# Fitting a minibinder to dethiobiotin synthetase

A protein surface that mixes oily and charged groups poses a chemical dilemma. Covering hydrocarbon is usually favorable, but covering a charge or a hydroxyl strips away water that the binder must somehow replace. This site on dethiobiotin synthetase from Cyanophyceae is such a mixture, with leucines lying among small polar residues and side chains of both charges.

Here we compare variants of a 67-residue helical minibinder against it. All the structures and binding effects described come from a structure prediction model, and none has been measured at the bench.

Target sequence: MNYETARKLLIDQTITTEENPDALLTRMKQGKPPVPGQITSILLALKVVFEALKDAKTLDRELALALYQLSIKAQQLFAAGRKAGIDWPPLLKEDLLRISLASESIFSGIWQTLAPISLGKL

Starting binder sequence: MNAEYLKRIIRRDLSPKYGYSNKKKISVIKSMLEIIEGSEDEDLKELYEFLKELLAEAERELAEEES

The two are predicted to dock like this:
């Protein structure tokens, strides 16, 4: 386990400074797909954070903001990019949905899984 | 999200179509191992062993490249 490492990774993905030019939100704002391995690392970090916090009654403000941005802002950037003609990787929408559900699981303390993909997305 | 789903995503991310060098694959795998090291979660324990196997494979391929 390393809750602190996972927490830092998640927060860093939402920071759009020059310190982290490959942050997920920075790349998506530029119309660039995630780097290979990036989505997986985010999902792993979300699962580590969930396990660390599932019995907790609070979570810190910085983490809460990062979870909100990964749940909502990333999907907004995905939609905006599609409208602007960005050719996103085929599975990116599904990956962002899983990031959103994992983030919601952290808030609720209950791990949620997707319904069957073809039915749960329509 | 269970271990089988995470393994599928990792295989996608390390797919030859992305053209990662063995050095980059090793770096990415080591980063993932660091994130989940010591987890008590059964799915992440299983994934840890899977990632160790992928790391060993990538390290062997790198050694063959440099020989």
């Amino acid at each position: 386990m390393n809750y602190e490492t996972a927490r830092k990774l998640l927060i860093d993905q939402t920071i759009t400074t020059e310190e982290n030019p490959d942050a997920l939100l920075t790349r998506m704002k530029q119309g660039k797909p995630p780097v290979p391995g990036q989505i997986t690392s985010i999902l792993l970090a979300l699962k580590v954070v969930f396990e660390a916090l599932k019995d907790a009654k609070t979570l810190d403000r910085e983490l809460a903001l990062a979870l909100y941005q990964l749940s909502i802002k990333a999907q907004q950037l995905f939609a905006a990019g599609r409208k602007a003609g960005i050719d996103w990787p085929p599975l990116l929408k599904e990956d962002l949905l899983r990031i959103s559900l994992a983030s919601e699981s952290i808030f609720s303390g209950i791990w949620q899984t997707l319904a069957p993909i073809s039915l749960g997305k329509l | 999200m269970n271990a089988e789903y995470l393994k599928r995503i990792i295989r996608r991310d390390l797919s030859p179509k992305y053209g990662y060098s063995n050095k980059k694959k090793i770096s990415v795998i080591k980063s993932m191992l660091e994130i989940i090291e010591g987890s008590e979660d059964e799915d992440l324990k299983e994934l840890y062993e899977f990632l160790k196997e992928l790391l060993a494979e990538a390290e062997r391929e790198l050694a063959e490249e440099e020989s």

Each mutant is built on the best design so far and compared with it. Mutations are always in the binder.

## 1. Leu47Val

With Leu47Val, in helix 3, the design is expected to be a stronger binder. The original leucine rests against target Leu44, whereas the shorter valine only grazes it. Elsewhere, binder Glu37 gains a backbone hydrogen bond to target Asn2. A smaller side chain may let the binder settle a little differently, though the contacts do not establish this. Val47 is carried forward.

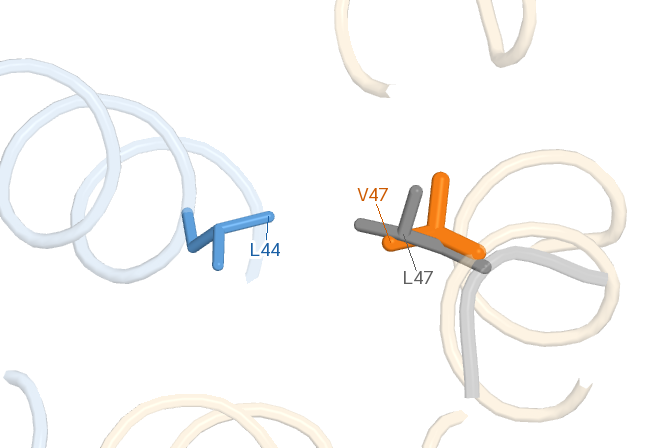
Leu47Val beside target Leu44, with the old side chain in gray, the new one in orange and the target in blue. Only one of the repeated predictions is pictured each time, with dashes for its possible hydrogen bonds; the description keeps to bonds found in a majority of the models.

## 2. Glu40His

The loop mutation Glu40His is expected to leave binding about the same. The glutamate sits at the very edge of contact with target Glu51, and histidine finds no lasting partner. Removing a negative charge near another might seem useful, but these two probably meet too little for it to matter. Glu40 stays.

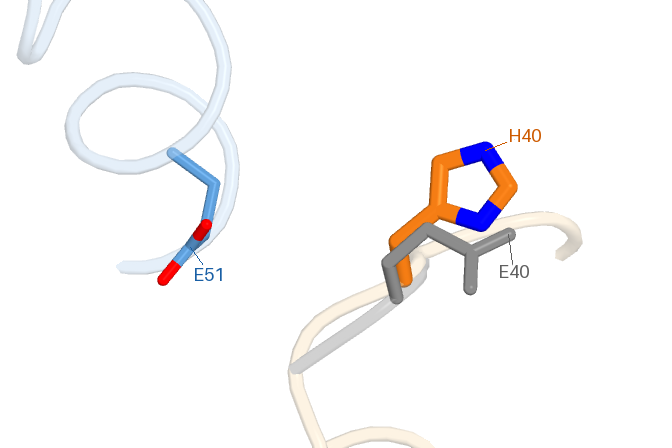
Glu40His near target Glu51.

## 3. Arg12Leu

Arg12Leu, in helix 1, gives what is expected to be a weaker binder. Arginine forms a salt bridge with target Asp95, while leucine makes no consistent contact with the target. The lost bridge is the visible change but need not be the cause, since an oily side chain left without a partner could carry its own cost. Arg12 is retained.

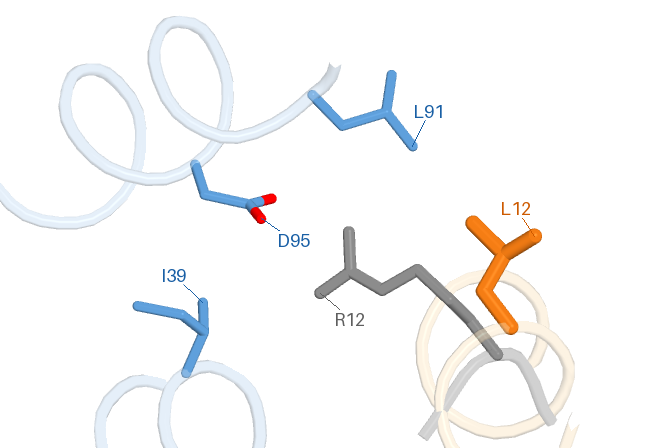
Arg12Leu with target Ile39, Leu91 and Asp95.

## 4. Ile36Arg

The helix 2 mutant Ile36Arg is expected to be a far weaker binder. Isoleucine lies against target Leu44, hydrocarbon on hydrocarbon. With arginine, the binder cannot be placed reliably on the target, so there are no new contacts to interpret. A long, charged side chain plausibly suits this oily spot poorly, and the mutation is dropped.

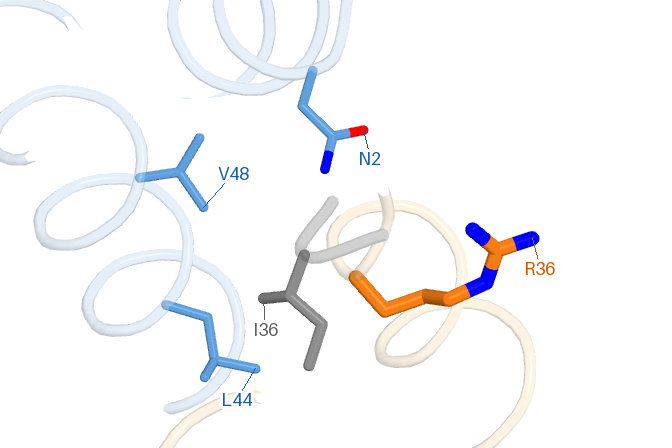
Ile36Arg with target Asn2, Leu44 and Val48.

## 5. Ile36Leu

At the same position, Ile36Leu is expected to make a weaker binder. Leucine still meets target Leu44, but binder Met1 loses its contact with target Lys47. Leucine and isoleucine have the same atoms and branch at different points, so the result suggests that shape matters here as well as oiliness. The design keeps Ile36.

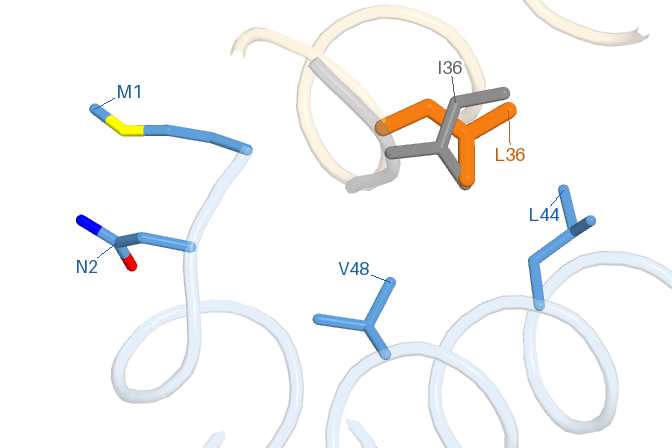
Ile36Leu with target Met1, Asn2, Leu44 and Val48.

## 6. Ile35Ala

Ile35Ala, also in helix 2, is expected to produce a much weaker binder. In the best design so far, this isoleucine nestles among target Leu9, Ser41, Leu44 and Ala45. The alanine mutant yields no trustworthy bound arrangement. A lone methyl group probably cannot fill the space, which points to Ile35 as a hydrophobic anchor. It remains in place.

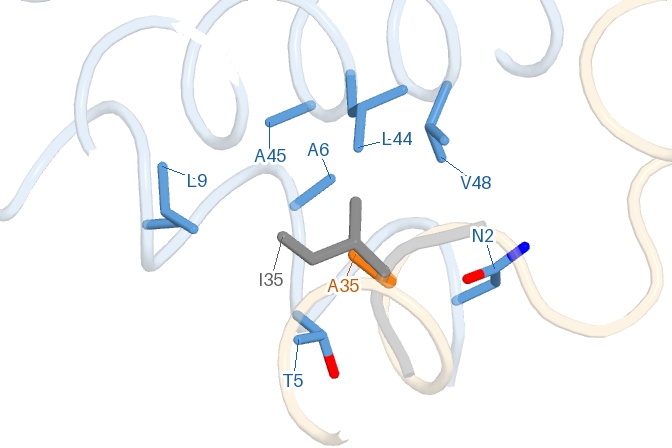
Ile35Ala among target residues including Leu9, Leu44 and Ala45.

## 7. Leu44His

With Leu44His, in the binder's helix 3, a far weaker binder is expected. The leucine leans on target Lys47, whose charged tip sits at the end of a hydrocarbon stem. Once histidine replaces it, the binder's position on the target becomes uncertain. A rigid, polar ring may be a poor substitute for an aliphatic group against that stem. The binder keeps its Leu44.

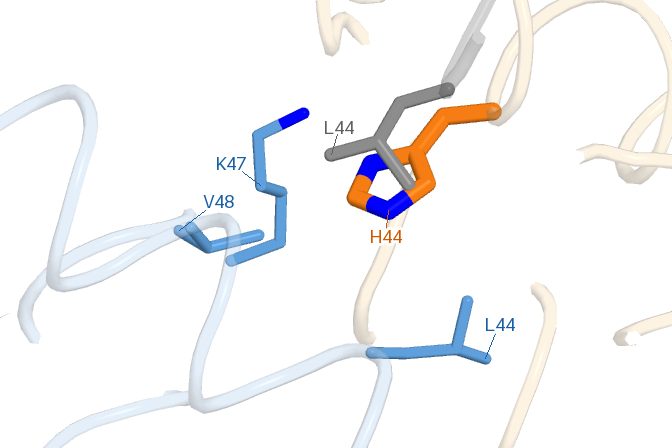
Binder mutation Leu44His facing target Leu44, Lys47 and Val48.

## 8. Ile9Leu

The helix 1 mutant Ile9Leu is expected to be a far stronger binder. Both side chains press against target Thr40, and the only other change is that binder Ile10 eases away from that threonine. These contacts do not explain so large a gain. Leucine generally favors helices more than isoleucine does, and it may also fit better over Thr40. Leu9 joins Val47 in the best design so far.

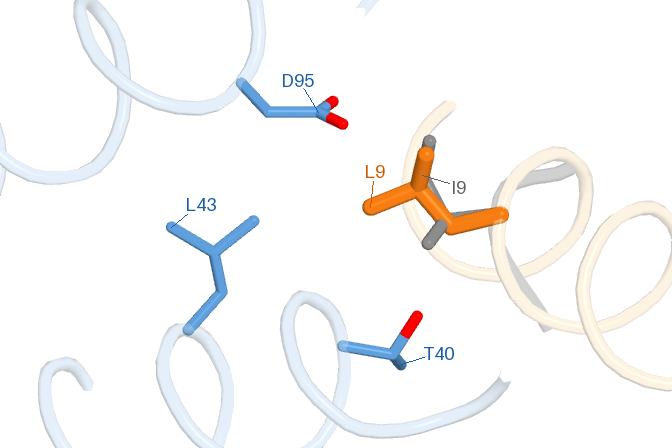
Ile9Leu with target Thr40, Leu43 and Asp95.

## 9. Met32Gln

Met32Gln, in helix 2, is expected to give neither a stronger nor a weaker binder. Methionine covers target Gly37, Thr40 and Leu44. Glutamine keeps the Leu44 contact and forms hydrogen bonds to target Ser41 and the backbone of Gly37. The new bonds may only repay the cost of pulling an amide out of water and giving up some packing. Met32 stays.

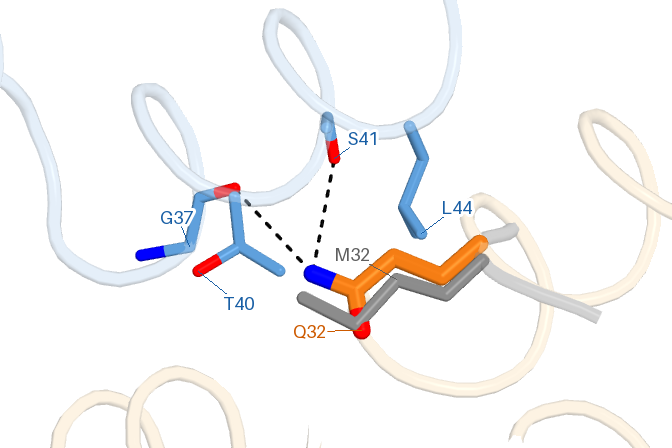
Met32Gln with target Gly37, Thr40, Ser41 and Leu44.

## 10. Tyr5Trp

After Tyr5Trp, in helix 1, the design is expected to be a weaker binder. Tyrosine lies along target Arg98 and hydrogen bonds to it. Tryptophan stays against Arg98 and reaches target Pro116, but forms no such bond. Its larger ring system may be awkward to accommodate, even though it touches more of the target. The mutation is not kept.

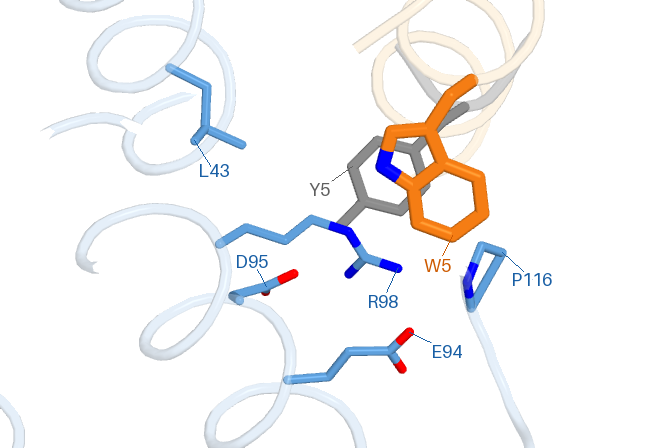
Tyr5Trp with target residues including Arg98 and Pro116.

## 11. Tyr5Asp, Ile35Val and Ile36Thr

Combining Tyr5Asp in helix 1 with Ile35Val and Ile36Thr in helix 2 is expected to yield a weaker binder. Aspartate gives up the tyrosine's hold on target Arg98 and finds no steady replacement. Valine still touches target Leu44 and Ala45 but no longer reaches Leu9 or Ser41, while threonine preserves the contact with target Leu44. Binder Met1 also parts from target Lys47 and Trp111.

Thinner packing is a reasonable explanation, but the loss cannot be assigned to any single mutation. None is carried forward.

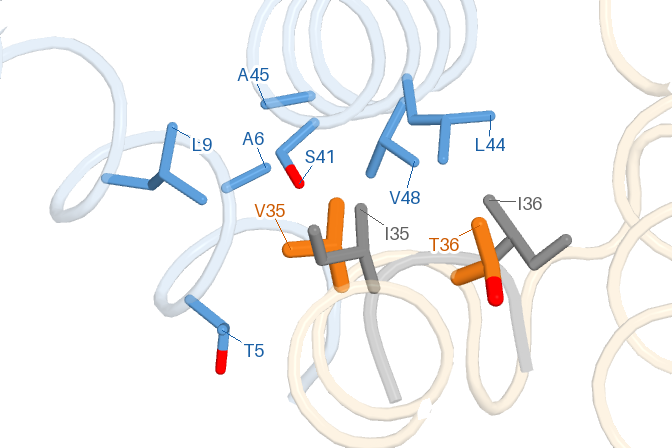
Ile35Val and Ile36Thr with target residues including Leu9, Ser41, Leu44 and Ala45.

## 12. Tyr5Met

The Tyr5Met mutant is expected to bind about as well as the best design so far. Methionine lies against target Arg98 without the tyrosine's hydrogen bond. This suggests that the bond is dispensable, and that tryptophan's difficulty has more to do with bulk or shape. Tyr5 is retained.

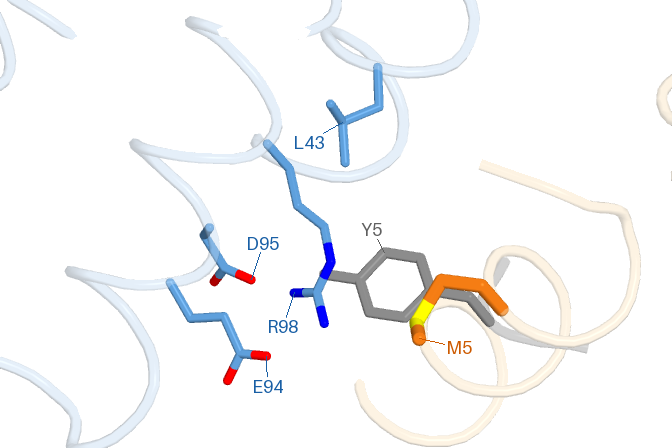
Tyr5Met with target Leu43, Glu94, Asp95 and Arg98.

## 13. Arg12Glu

Arg12Glu reverses a charge in helix 1, and predicted binding is essentially unchanged. The salt bridge to target Asp95 disappears and glutamate has no stable partner, while binder Ile36 gains a contact with target Val48.

The bridge therefore looks nonessential. Glutamate may be more comfortable facing water than leucine is, although Arg12Leu is tested without Ile9Leu, so the comparison is imperfect. The design keeps Arg12.

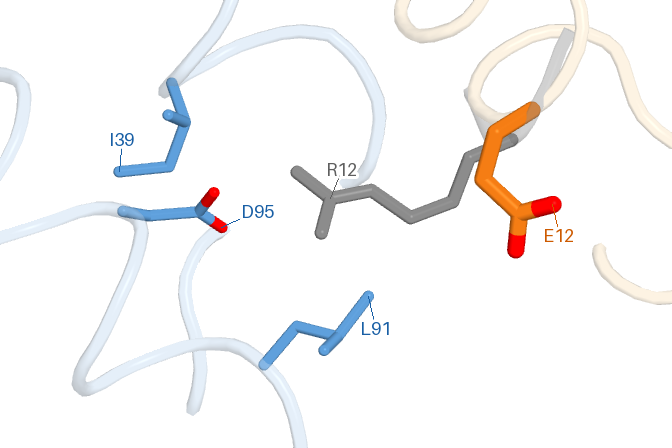
Arg12Glu with target Ile39, Leu91 and Asp95.

## 14. Leu44Trp

Leu44Trp, in helix 3, is expected to make a much weaker binder. Where leucine touches target Lys47, tryptophan spreads across target Leu44, Lys47 and Val48. Binder Glu34 and Ile35 gain backbone hydrogen bonds with target Met1, and Ile35 also leans on that methionine while losing target Ala45. Despite the added contacts, the bulky ring may be nudging helix 2 out of its preferred seat. The mutation is discarded.

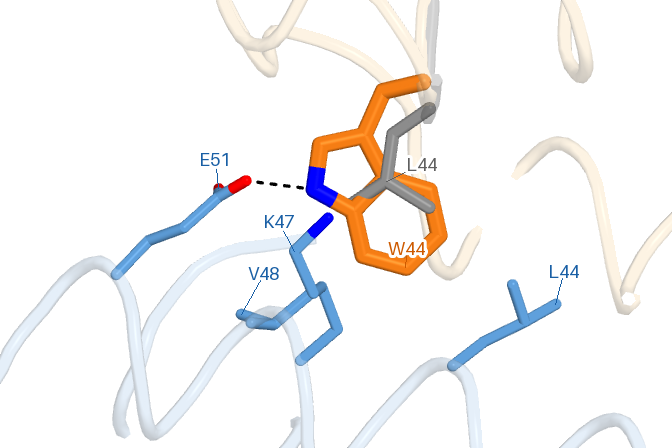
Binder mutation Leu44Trp facing target Leu44, Lys47, Val48 and Glu51.

## 15. Ile10Asn, Asp13Gln and Gly38Trp

A mutant carrying Ile10Asn and Asp13Gln in helix 1, plus Gly38Trp in a loop, is expected to be a far weaker binder. Asp13 sits against target Pro36 and Gly37, with hydrogen bonds to Thr40 and the Gly37 backbone. Glutamine instead touches Gly37 and Ile39 and bonds to both the side chain and backbone of Thr40.

Asn10 meets target Thr40, which isoleucine only brushes, and Trp38 rests on target Asn2, whereas glycine skims target Met1. Binder Arg12 picks up target Leu91, and binder Tyr18 loses target Pro36. A disturbed fit around Pro36 could be responsible, as could the loss of a flexible glycine or a hydrophobic isoleucine. These effects cannot be separated, and all three mutations are dropped.

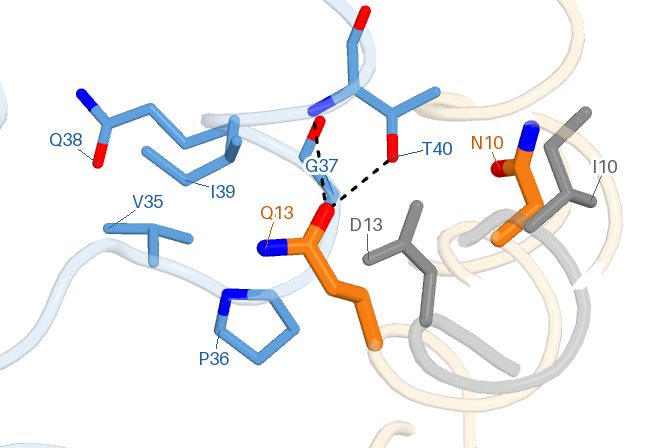
Asp13Gln and Ile10Asn beside the target stretch from Val35 to Thr40.

## 16. Leu6Phe, Val28Ile and Ser31Pro

A mutant carrying Leu6Phe in helix 1, plus Val28Ile and Ser31Pro in helix 2, is expected to be a stronger binder. Leu6 touches only target Leu44, while phenylalanine spans Leu43, Leu44 and Lys47. Ile28 reaches target Pro36, where valine has no steady contact. Pro31, like the serine it replaces, hardly meets target Ser41.

Binder Lys24 also gains target Pro36, and binder Tyr5 gains target Thr113. In exchange, binder Met1 leaves target Leu43, and the hydrogen bonds from Tyr5 to target Arg98 and from Asp13 to the target Gly37 backbone are lost. Broader nonpolar packing may outweigh these losses and proline's usual cost within a helix, but no mutation can take individual credit. All three are kept.

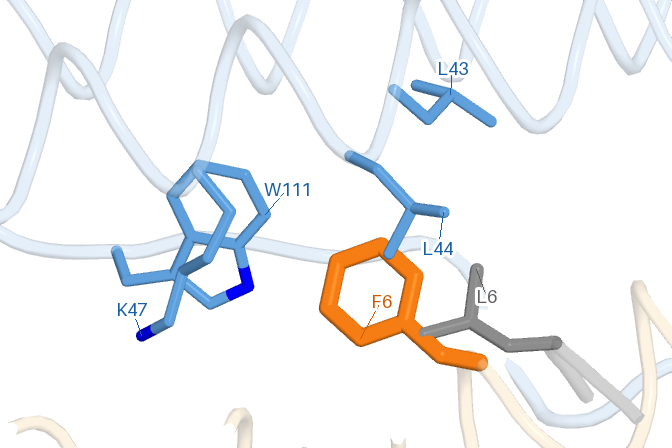
Leu6Phe with target Leu43, Leu44, Lys47 and Trp111.

## The resulting design

The best design overall carries Leu6Phe, Ile9Leu, Val28Ile, Ser31Pro and Leu47Val. It is expected to be a far stronger binder than the starting design, and its interface is predicted with confidence.

Final binder sequence: MNAEYFKRLIRRDLSPKYGYSNKKKISIIKPMLEIIEGSEDEDLKEVYEFLKELLAEAERELAEEES

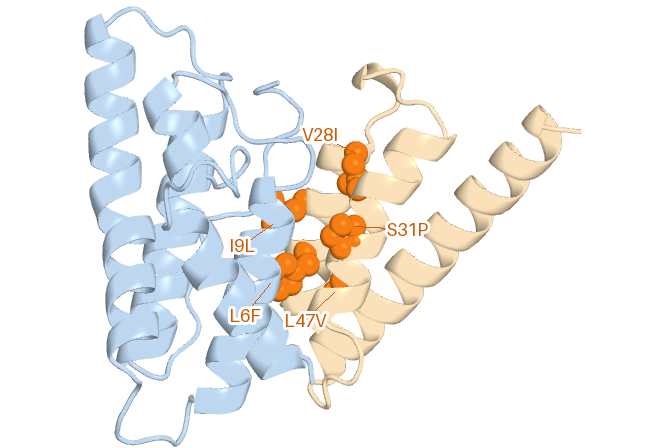
The final complex, with the target in pale blue, the binder in pale orange and side chains that differ from the start as orange spheres.

## What this target wants from a binder

The predictions favor closely fitted hydrophobic side chains along the target helix that runs through Thr40, Leu44 and Lys47. On the binder, that means isoleucine at positions 35 and 36 and leucine at 9 and 44, with the smaller valine preferred at 47. Phe6 across this helix and Ile28 against target Pro36 are favored as part of a set with Pro31.

Polar contacts appear more negotiable. Binder position 5 accepts tyrosine or methionine against target Arg98, position 32 accepts methionine or glutamine, and position 12 tolerates either charge. Binder Asp13 keeps its hydrogen bond to target Thr40 and is sensible to preserve, though it is never changed alone.

The predictions disfavor alanine at binder position 35, arginine or leucine at 36, histidine or tryptophan at 44, tryptophan at 5 and leucine at 12. Extra contacts alone are a poor guide on this surface, where simply moving a side chain's branch point can shift predicted binding in either direction.